Student: The target is the bromodomain of abo2, an ATPase from Schizosaccharomyces pombe: KIKNKIQVKLSSILEMLRSRYKKFKKPIIDLNDIYIDESNERVVKGKSKDNFEYFLSGNTVTRKKDNACFKMMNFEEIERRLWSGRYCTPKEFLRDIKMIKQDAILSGDVNLKHKAKEMFAHAELNVDEL

The starting binder is a nanobody, numbered sequentially along its chain: QVQLVESGGGLVQAGGSLTLSCVASGRTFSLYNMGWFRQAPGKEREFVAAISWDDGITNYADSVKGRFTISRDDAKNTVYLQMNSLKPEETAVYYCAATDIFDADYLDDPDNYWGQGTQVTVSS

Here is the predicted structure of the unmutated complex.
């Protein structure tokens, strides 16, 4: 019963966030043009504002310039986790939402940073009301 | 909102030890990267140590590696800085900070939280 109520509430919050913050449906780093470099490492050229190169190791994306590590979290993945019952507490949901915010700030894109701050603030407020 | 209150500062002889504590209040303290900065009179504030909210990875300024240890206890909403083998040049006000990321270009962001500071004085 409580489990069902939490899933319903989190689904409602996620639906609101997806409708308002469509930029975060997918990861902010677009993974294409993957190749293997001379060091036998996978390299991904992202479509970020800065046009930097990224290393891809497993599911970790690391910006070559400064070794910034991106979580690649996004609403599609959060929805999958929600459907699979991975969120036992609202805090676990909010942790994943926070990863989107962290990636956006780390990207260096001012507009993306501002949107992510707004998005997380809305998520936090709605979670606090549960 | 996160509020940060430092304690544990004081006067200690060179070579001595102190433990600083930073008690955070707020509903999502565990979602913040936590760290310590210090500022000596007439100098710029400098990074000392940080601990990540998501994986607990720690980072230290080169000048304190091996002597200082940062840790966090999310159940108590508290961050600690164990300072060993203290040197006179480490005399400063130590500040606890909470931020989304520890990045030089982001430290001035108004959404970061800073404590009031605690004085550490290391006598020679």
């Amino acid at each position: 019963k409580i489990k069902n109520k939490i899933q319903v509430k989190l689904s409602s919050i996620l639906e609101m966030l997806r409708s308002r913050y469509k930029k975060f449906k997918k990861p902010i780093i677009d993974l294409n043009d993957i190749y293997i470099d001379e060091s036998n490492e996978r390299v991904v050229k992202g479509k970020s504002k800065d046009n930097f190169e990224y290393f891809l190791s497993g599911n970790t994306v690391t910006r070559k310039k400064d070794n910034a590590c991106f979580k690649m979290m996004n609403f599609e993945e959060i929805e999958r986790r929600l459907w699979s019952g991975r969120y036992c507490t609202p805090k676990e949901f909010l942790r994943d939402i926070k990863m989107i915010k962290q990636d956006a700030i780390l990207s260096g894109d001012v507009n993306l940073k501002h949107k992510a701050k707004e998005m997380f603030a809305h998520a936090e407020l709605n979670v606090d009301e549960l | 909102q996160v509020q940060l209150v430092e304690s544990g500062g004081g006067l200690v002889q060179a070579g001595g030890s102190l433990t600083l504590s930073c008690v955070a209040s707020g509903r999502t303290f565990s979602l913040y990267n936590m760290g310590w900065f210090r500022q000596a009179p007439g100098k710029e504030r400098e990074f000392v140590a940080a601990i990540s909210w998501d994986d607990g990875i720690t980072n230290y300024a080169d000048s304190v590696k091996g002597r200082f240890t940062i840790s966090r206890d999310d159940a108590k909403n508290t961050v600690y800085l164990q300072m060993n083998s203290l040197k006179p040049e480490e005399t400063a006000v130590y500040y606890c900070a909470a931020t989304d990321i520890f990045d030089a270009d982001y430290l001035d962001d108004p959404d970061n939280y800073w404590g009031q500071g605690t004085q550490v004085t290391v006598s020679s």

How does it sit?

Tutor: All structures and binding effects here are computed, not measured. The nanobody covers a largely helical surface rich in lysine. In CDR1, S30 hydrogen-bonds to target K91, and L31 rests against target L94, R95 and F120. In CDR2, W53 lies on target R95, K98 and M99, while D54 pairs with target K71. In CDR3, I101 and Y106 meet target I105, and D100, D109 and D111 form salt bridges with target lysines.

Student: With this binder as the baseline, what do R27->P, D54->T and Y106->F do?

Tutor: The variant is expected to be a much weaker binder, and has no reliable pose. Threonine lacks the charge that pairs D54 with target K71, but the three effects cannot be separated.

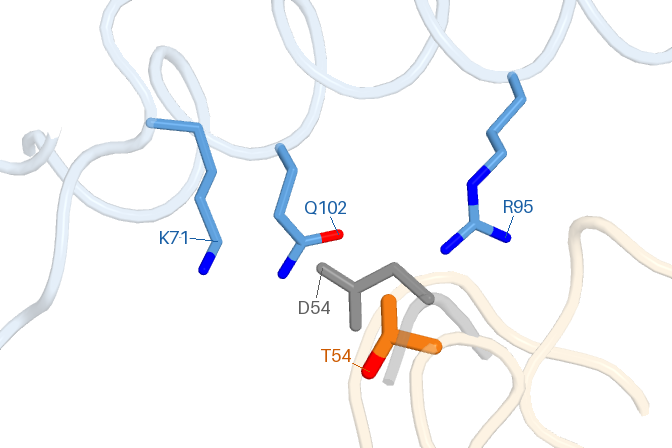
D54->T near target K71, R95 and Q102, with the old side chain gray, the new one orange and target residues blue. These views use one predicted model apiece and draw its polar contacts as dashes; some don't hold up in repeat predictions, and the text doesn't count them.

Student: What about D55->L, Y106->W and D111->S?

Tutor: These are predicted to be very harmful, again leaving the placement uncertain. Removing two acids, including the partner of target K117, may suit this positive surface poorly.

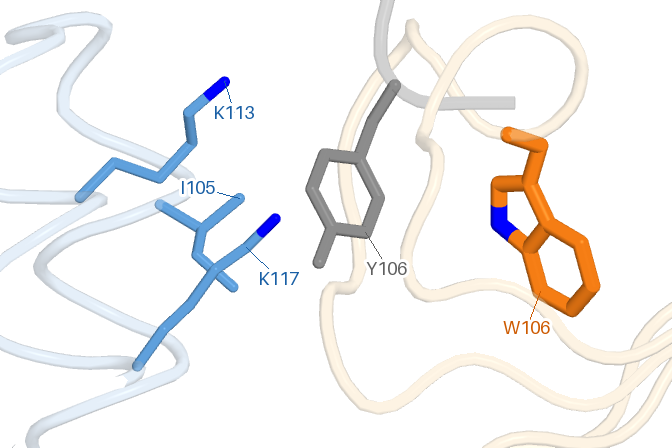
Y106->W overlaid on the baseline pose, beside target I105, K113 and K117.

Student: And S30->Y, L31->Y and W53->Y?

Tutor: This variant is expected to be a stronger binder and becomes the baseline. Y30 spreads over target K91, E92 and R95. Y31 keeps leucine's contacts and adds a hydrogen bond to target E124. Y53 hydrogen-bonds to the target backbone at R95 and M99. Tyrosine offers both a flat ring and a hydroxyl, which plausibly suits these long, partly polar side chains, though the credit is shared.

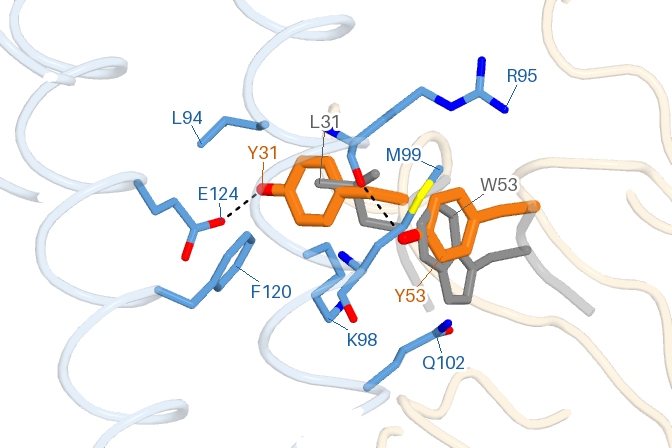
L31->Y and W53->Y among target L94, R95, K98, F120 and E124.

Student: What happens with Y31->I?

Tutor: It is predicted to be harmless, but no gain, so Y31 stays. Isoleucine still packs against target L94, R95 and F120. The pose shifts, and binder T28 and Y32 take over hydrogen bonding to target E124, perhaps compensating.

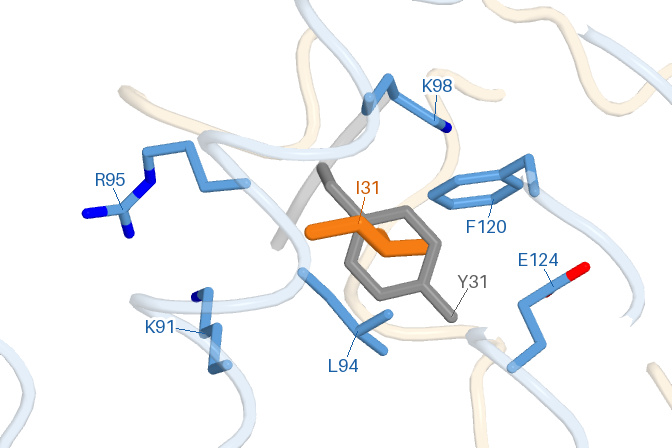
Y31->I beside target L94, R95, F120 and E124.

Student: How do R27->V, Y32->Q and D54->E fare?

Tutor: Together they are predicted to be harmful. E54 keeps the bridge to target K71, and position 32 still only grazes target K98. However, valine gives up R27's bridge to target D128, and binder Y53, D100 and I101 each lose some packing.

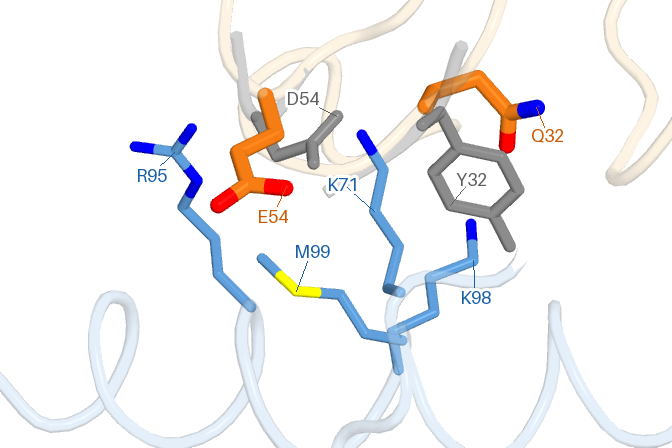
D54->E and Y32->Q near target K71, R95, K98 and M99.

Student: Next, Y30->G, D55->G and D111->E?

Tutor: A far weaker binder is expected, with no dependable pose. The glycines remove the ring lying on target R95 and an acid now paired with target K71. Glutamate keeps D111's charge, but its length may fit target K101 and K117 differently.

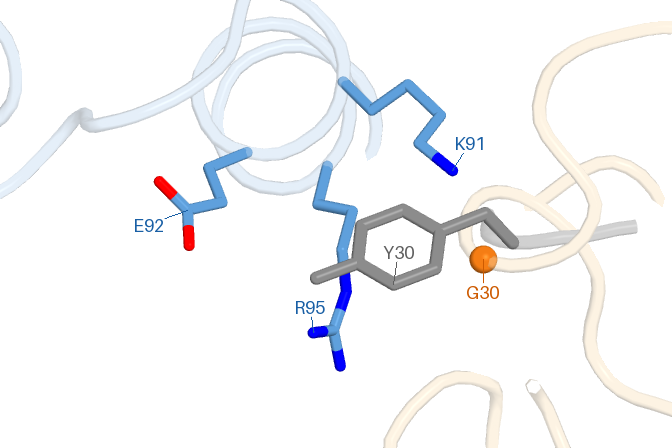
Y30->G overlaid on the baseline pose, beside target K91, E92 and R95.

Student: What of Y53->V, D54->W and Y106->V?

Tutor: The set is predicted to be very harmful. V53 retains only a backbone hydrogen bond to target R95, and V106 loses touch with target I105. W54 covers much of the surface Y53 vacates, but sacrifices the bridge to target K71.

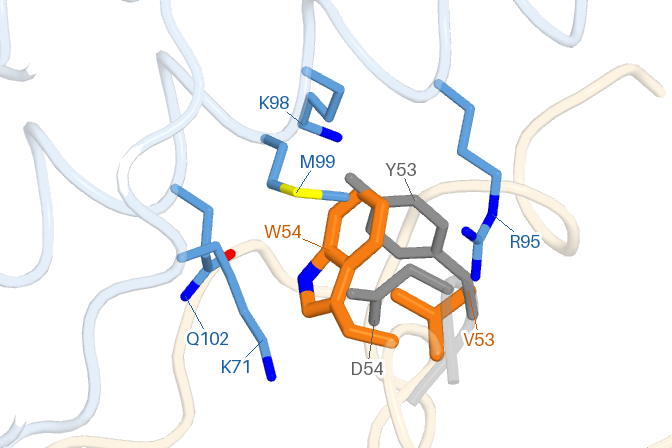
D54->W and Y53->V among target K71, R95, K98, M99 and Q102.

Student: Suppose Y30->G is paired with Y31->I.

Tutor: That variant is expected to be a much weaker binder. The pose moves, and G30 merely brushes target K91 and R95. Since I31 alone is tolerated, losing the ring at 30 is the likelier cause.

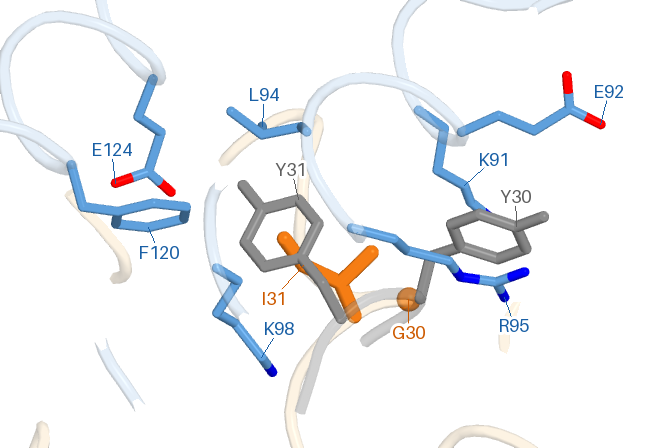
Y31->I and Y30->G near target K91, E92, L94, R95 and F120.

Student: And Y53->Q alone?

Tutor: It is predicted to be very harmful. Glutamine still hydrogen-bonds to target R95 but no longer packs against target K98 or Q102, and binder D55 loses its bridge to target K71. Polarity apparently cannot replace the ring's breadth.

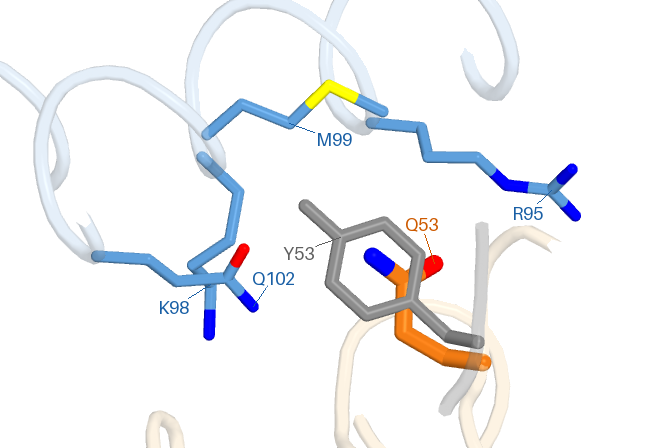
Y53->Q beside target R95, K98, M99 and Q102.

Student: What does S52->N do?

Tutor: This edit is predicted to be helpful and joins the baseline. Neither residue touches the target steadily. Binder Y30 and D100 gain backbone hydrogen bonds with target R95 and Q102, respectively, while other contacts lapse. The effect may be indirect, through loop shape; the contacts do not settle it.

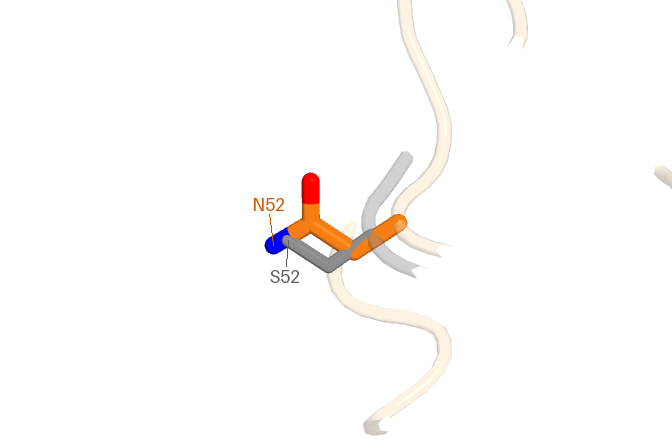
S52->N, with no target residue close enough to draw.

Student: How about D55->E with Y106->F?

Tutor: The pair is predicted to be very harmful, yielding no trustworthy pose. D55 pairs with target K71, and Y106 lies on target I105 and K113. A longer acid or a missing hydroxyl could disturb these, but which matters is unclear.

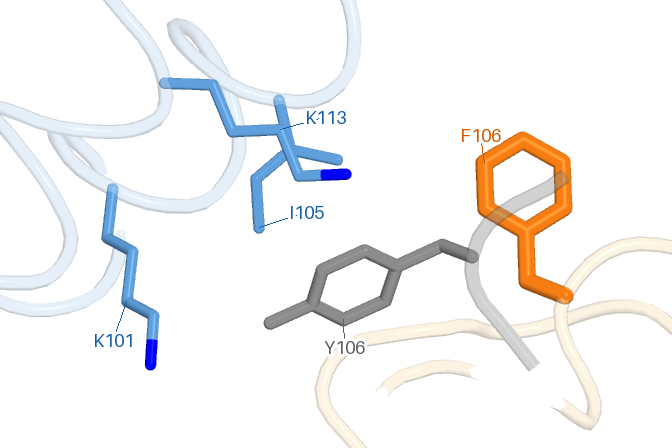
Y106->F near target K101, I105 and K113.

Student: What if Y30->S, Y31->L and Y53->W restore the starting residues?

Tutor: A weaker binder is expected. S30 offers just a hydrogen bond to target K91, L31 misses target E124, and W53 lacks the hydrogen bonds to target R95. This supports the tyrosines as a group.

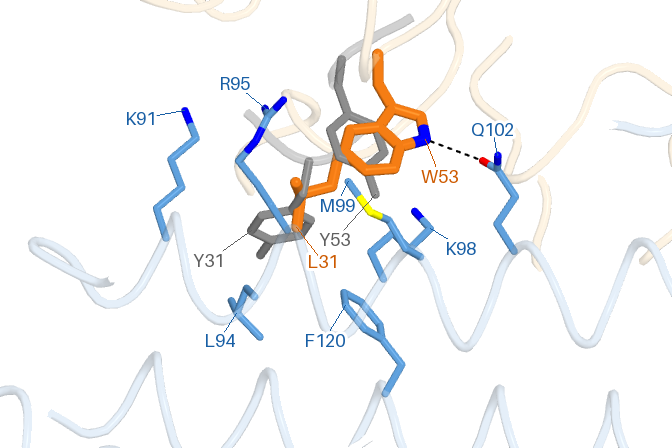
Y31->L and Y53->W among target L94, R95, K98, M99 and F120.

Student: And T99->V with D103->V?

Tutor: The variant is expected to be a stronger binder, so both enter the baseline. Binder V99 makes no steady target contact, and V103 only skims target L106. Removing a charge near that leucine, or settling CDR3, might help, but the contacts explain little.

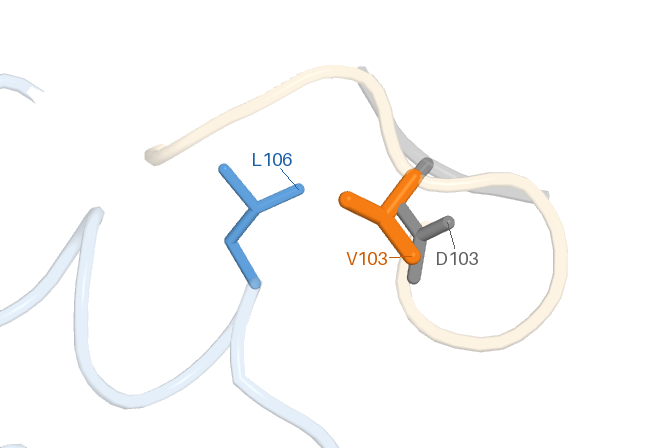
D103->V beside target L106.

Student: What about D111->R?

Tutor: It is predicted to be very harmful, and no convincing pose emerges. Aspartate bridges target K101 and K117, so arginine probably turns attraction into repulsion.

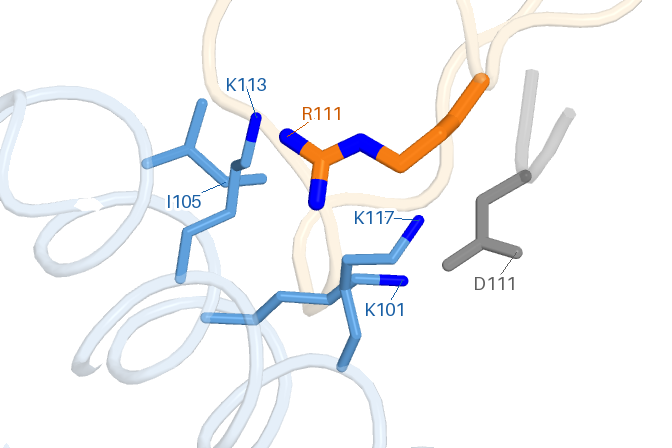
D111->R overlaid on the baseline pose, near target K101, I105, K113 and K117.

Student: How do Y30->F, N33->L and D109->H compare?

Tutor: They are expected to make a much weaker binder, whose placement is unresolved. F30 keeps the ring without its hydroxyl, L33 puts a nonpolar group near target Q102, and H109 removes an acid paired with target K117. Any could contribute.

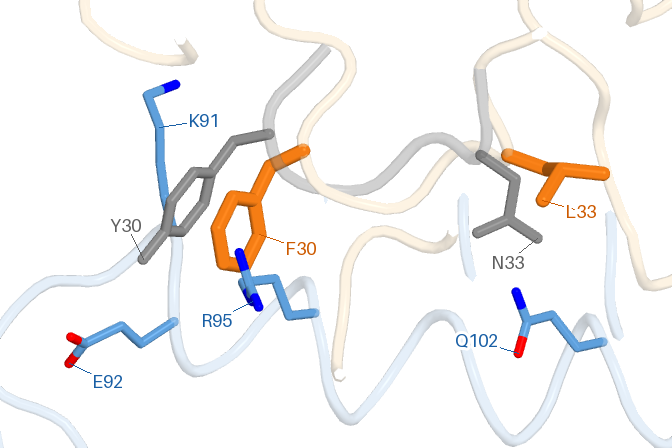
Y30->F and N33->L overlaid on the baseline pose, near target K91, E92, R95 and Q102.

Student: And Y53->W by itself?

Tutor: That is predicted to be harmful. Tryptophan packs against target R95, K98 and M99, but loses the hydrogen bonds to R95, and binder Y30, Y31 and D54 each shed a contact. Given glutamine's result too, this site seems to favor tyrosine's particular shape and hydroxyl.

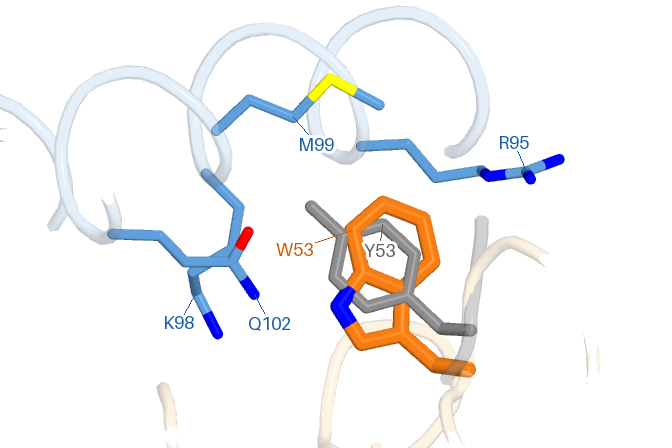
Y53->W beside target R95, K98, M99 and Q102.

Student: What about combining Y31->I, Y53->W and Y106->D?

Tutor: A far weaker binder is expected. I31 loses its hold on target E124, W53 again lacks the bonds to target R95, and D106 trades packing against target I105 for a bridge to target K113. The drop exceeds that for W53 alone, suggesting the other edits add a cost.

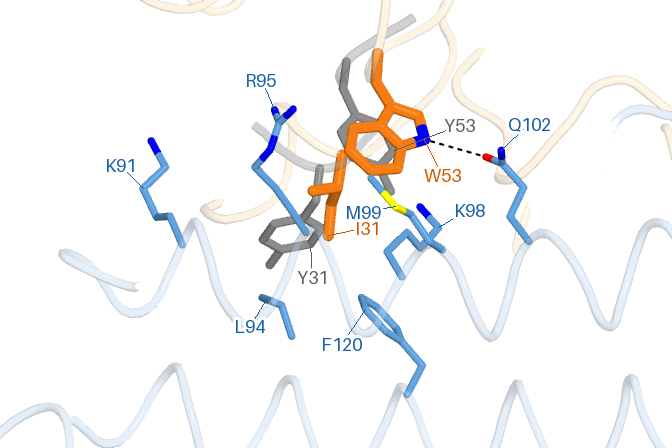
Y31->I and Y53->W among target L94, R95, K98, M99 and F120.

Student: And Y106->D alone?

Tutor: It is predicted to be harmful, even though binder D106 and D109 both gain bridges to target K113. Aspartate still touches target I105, but presumably covers that nonpolar side chain less well than a ring does.

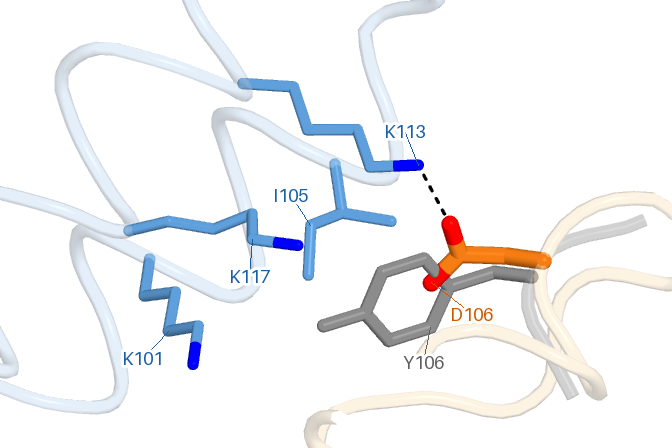
Y106->D near target K101, I105, K113 and K117.

Student: Which design is best overall?

Tutor: The one carrying S30->Y, L31->Y, S52->N, W53->Y, T99->V and D103->V. It has a confidently modelled interface and is expected to be a much stronger binder than the start.

Its sequence is: QVQLVESGGGLVQAGGSLTLSCVASGRTFYYYNMGWFRQAPGKEREFVAAINYDDGITNYADSVKGRFTISRDDAKNTVYLQMNSLKPEETAVYYCAAVDIFVADYLDDPDNYWGQGTQVTVSS

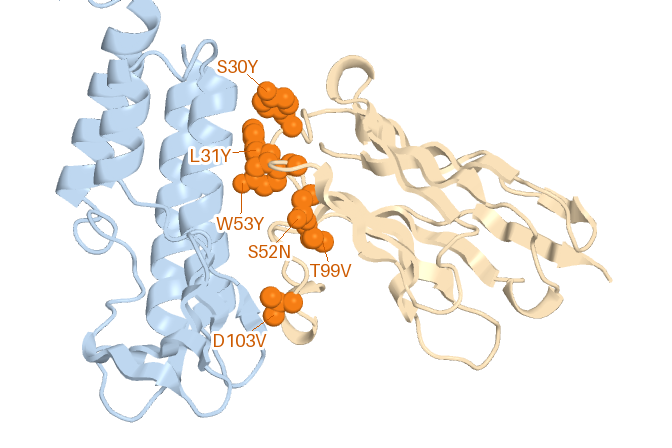
The final complex, with the target pale blue, the binder pale orange and the changed side chains as orange spheres.

Student: So what does this target want from a binder?

Tutor: The predictions favor tyrosines at binder positions 30 and 53, flanking target R95. Position 31 takes tyrosine or isoleucine against target L94 and F120. Binder I101 and Y106 supply nonpolar cover for target I105. Aspartates meet the target's lysines: 54 and 55 at K71, 100 at K98 and K101, and 109 and 111 at K117, though of these only 111 is changed alone. N52 and the V99 and V103 pair are favored despite little direct contact.

The predictions argue against stripping the ring from 30, putting glutamine or tryptophan at 53, placing a positive charge at 111, or trading the ring at 106 for another salt bridge.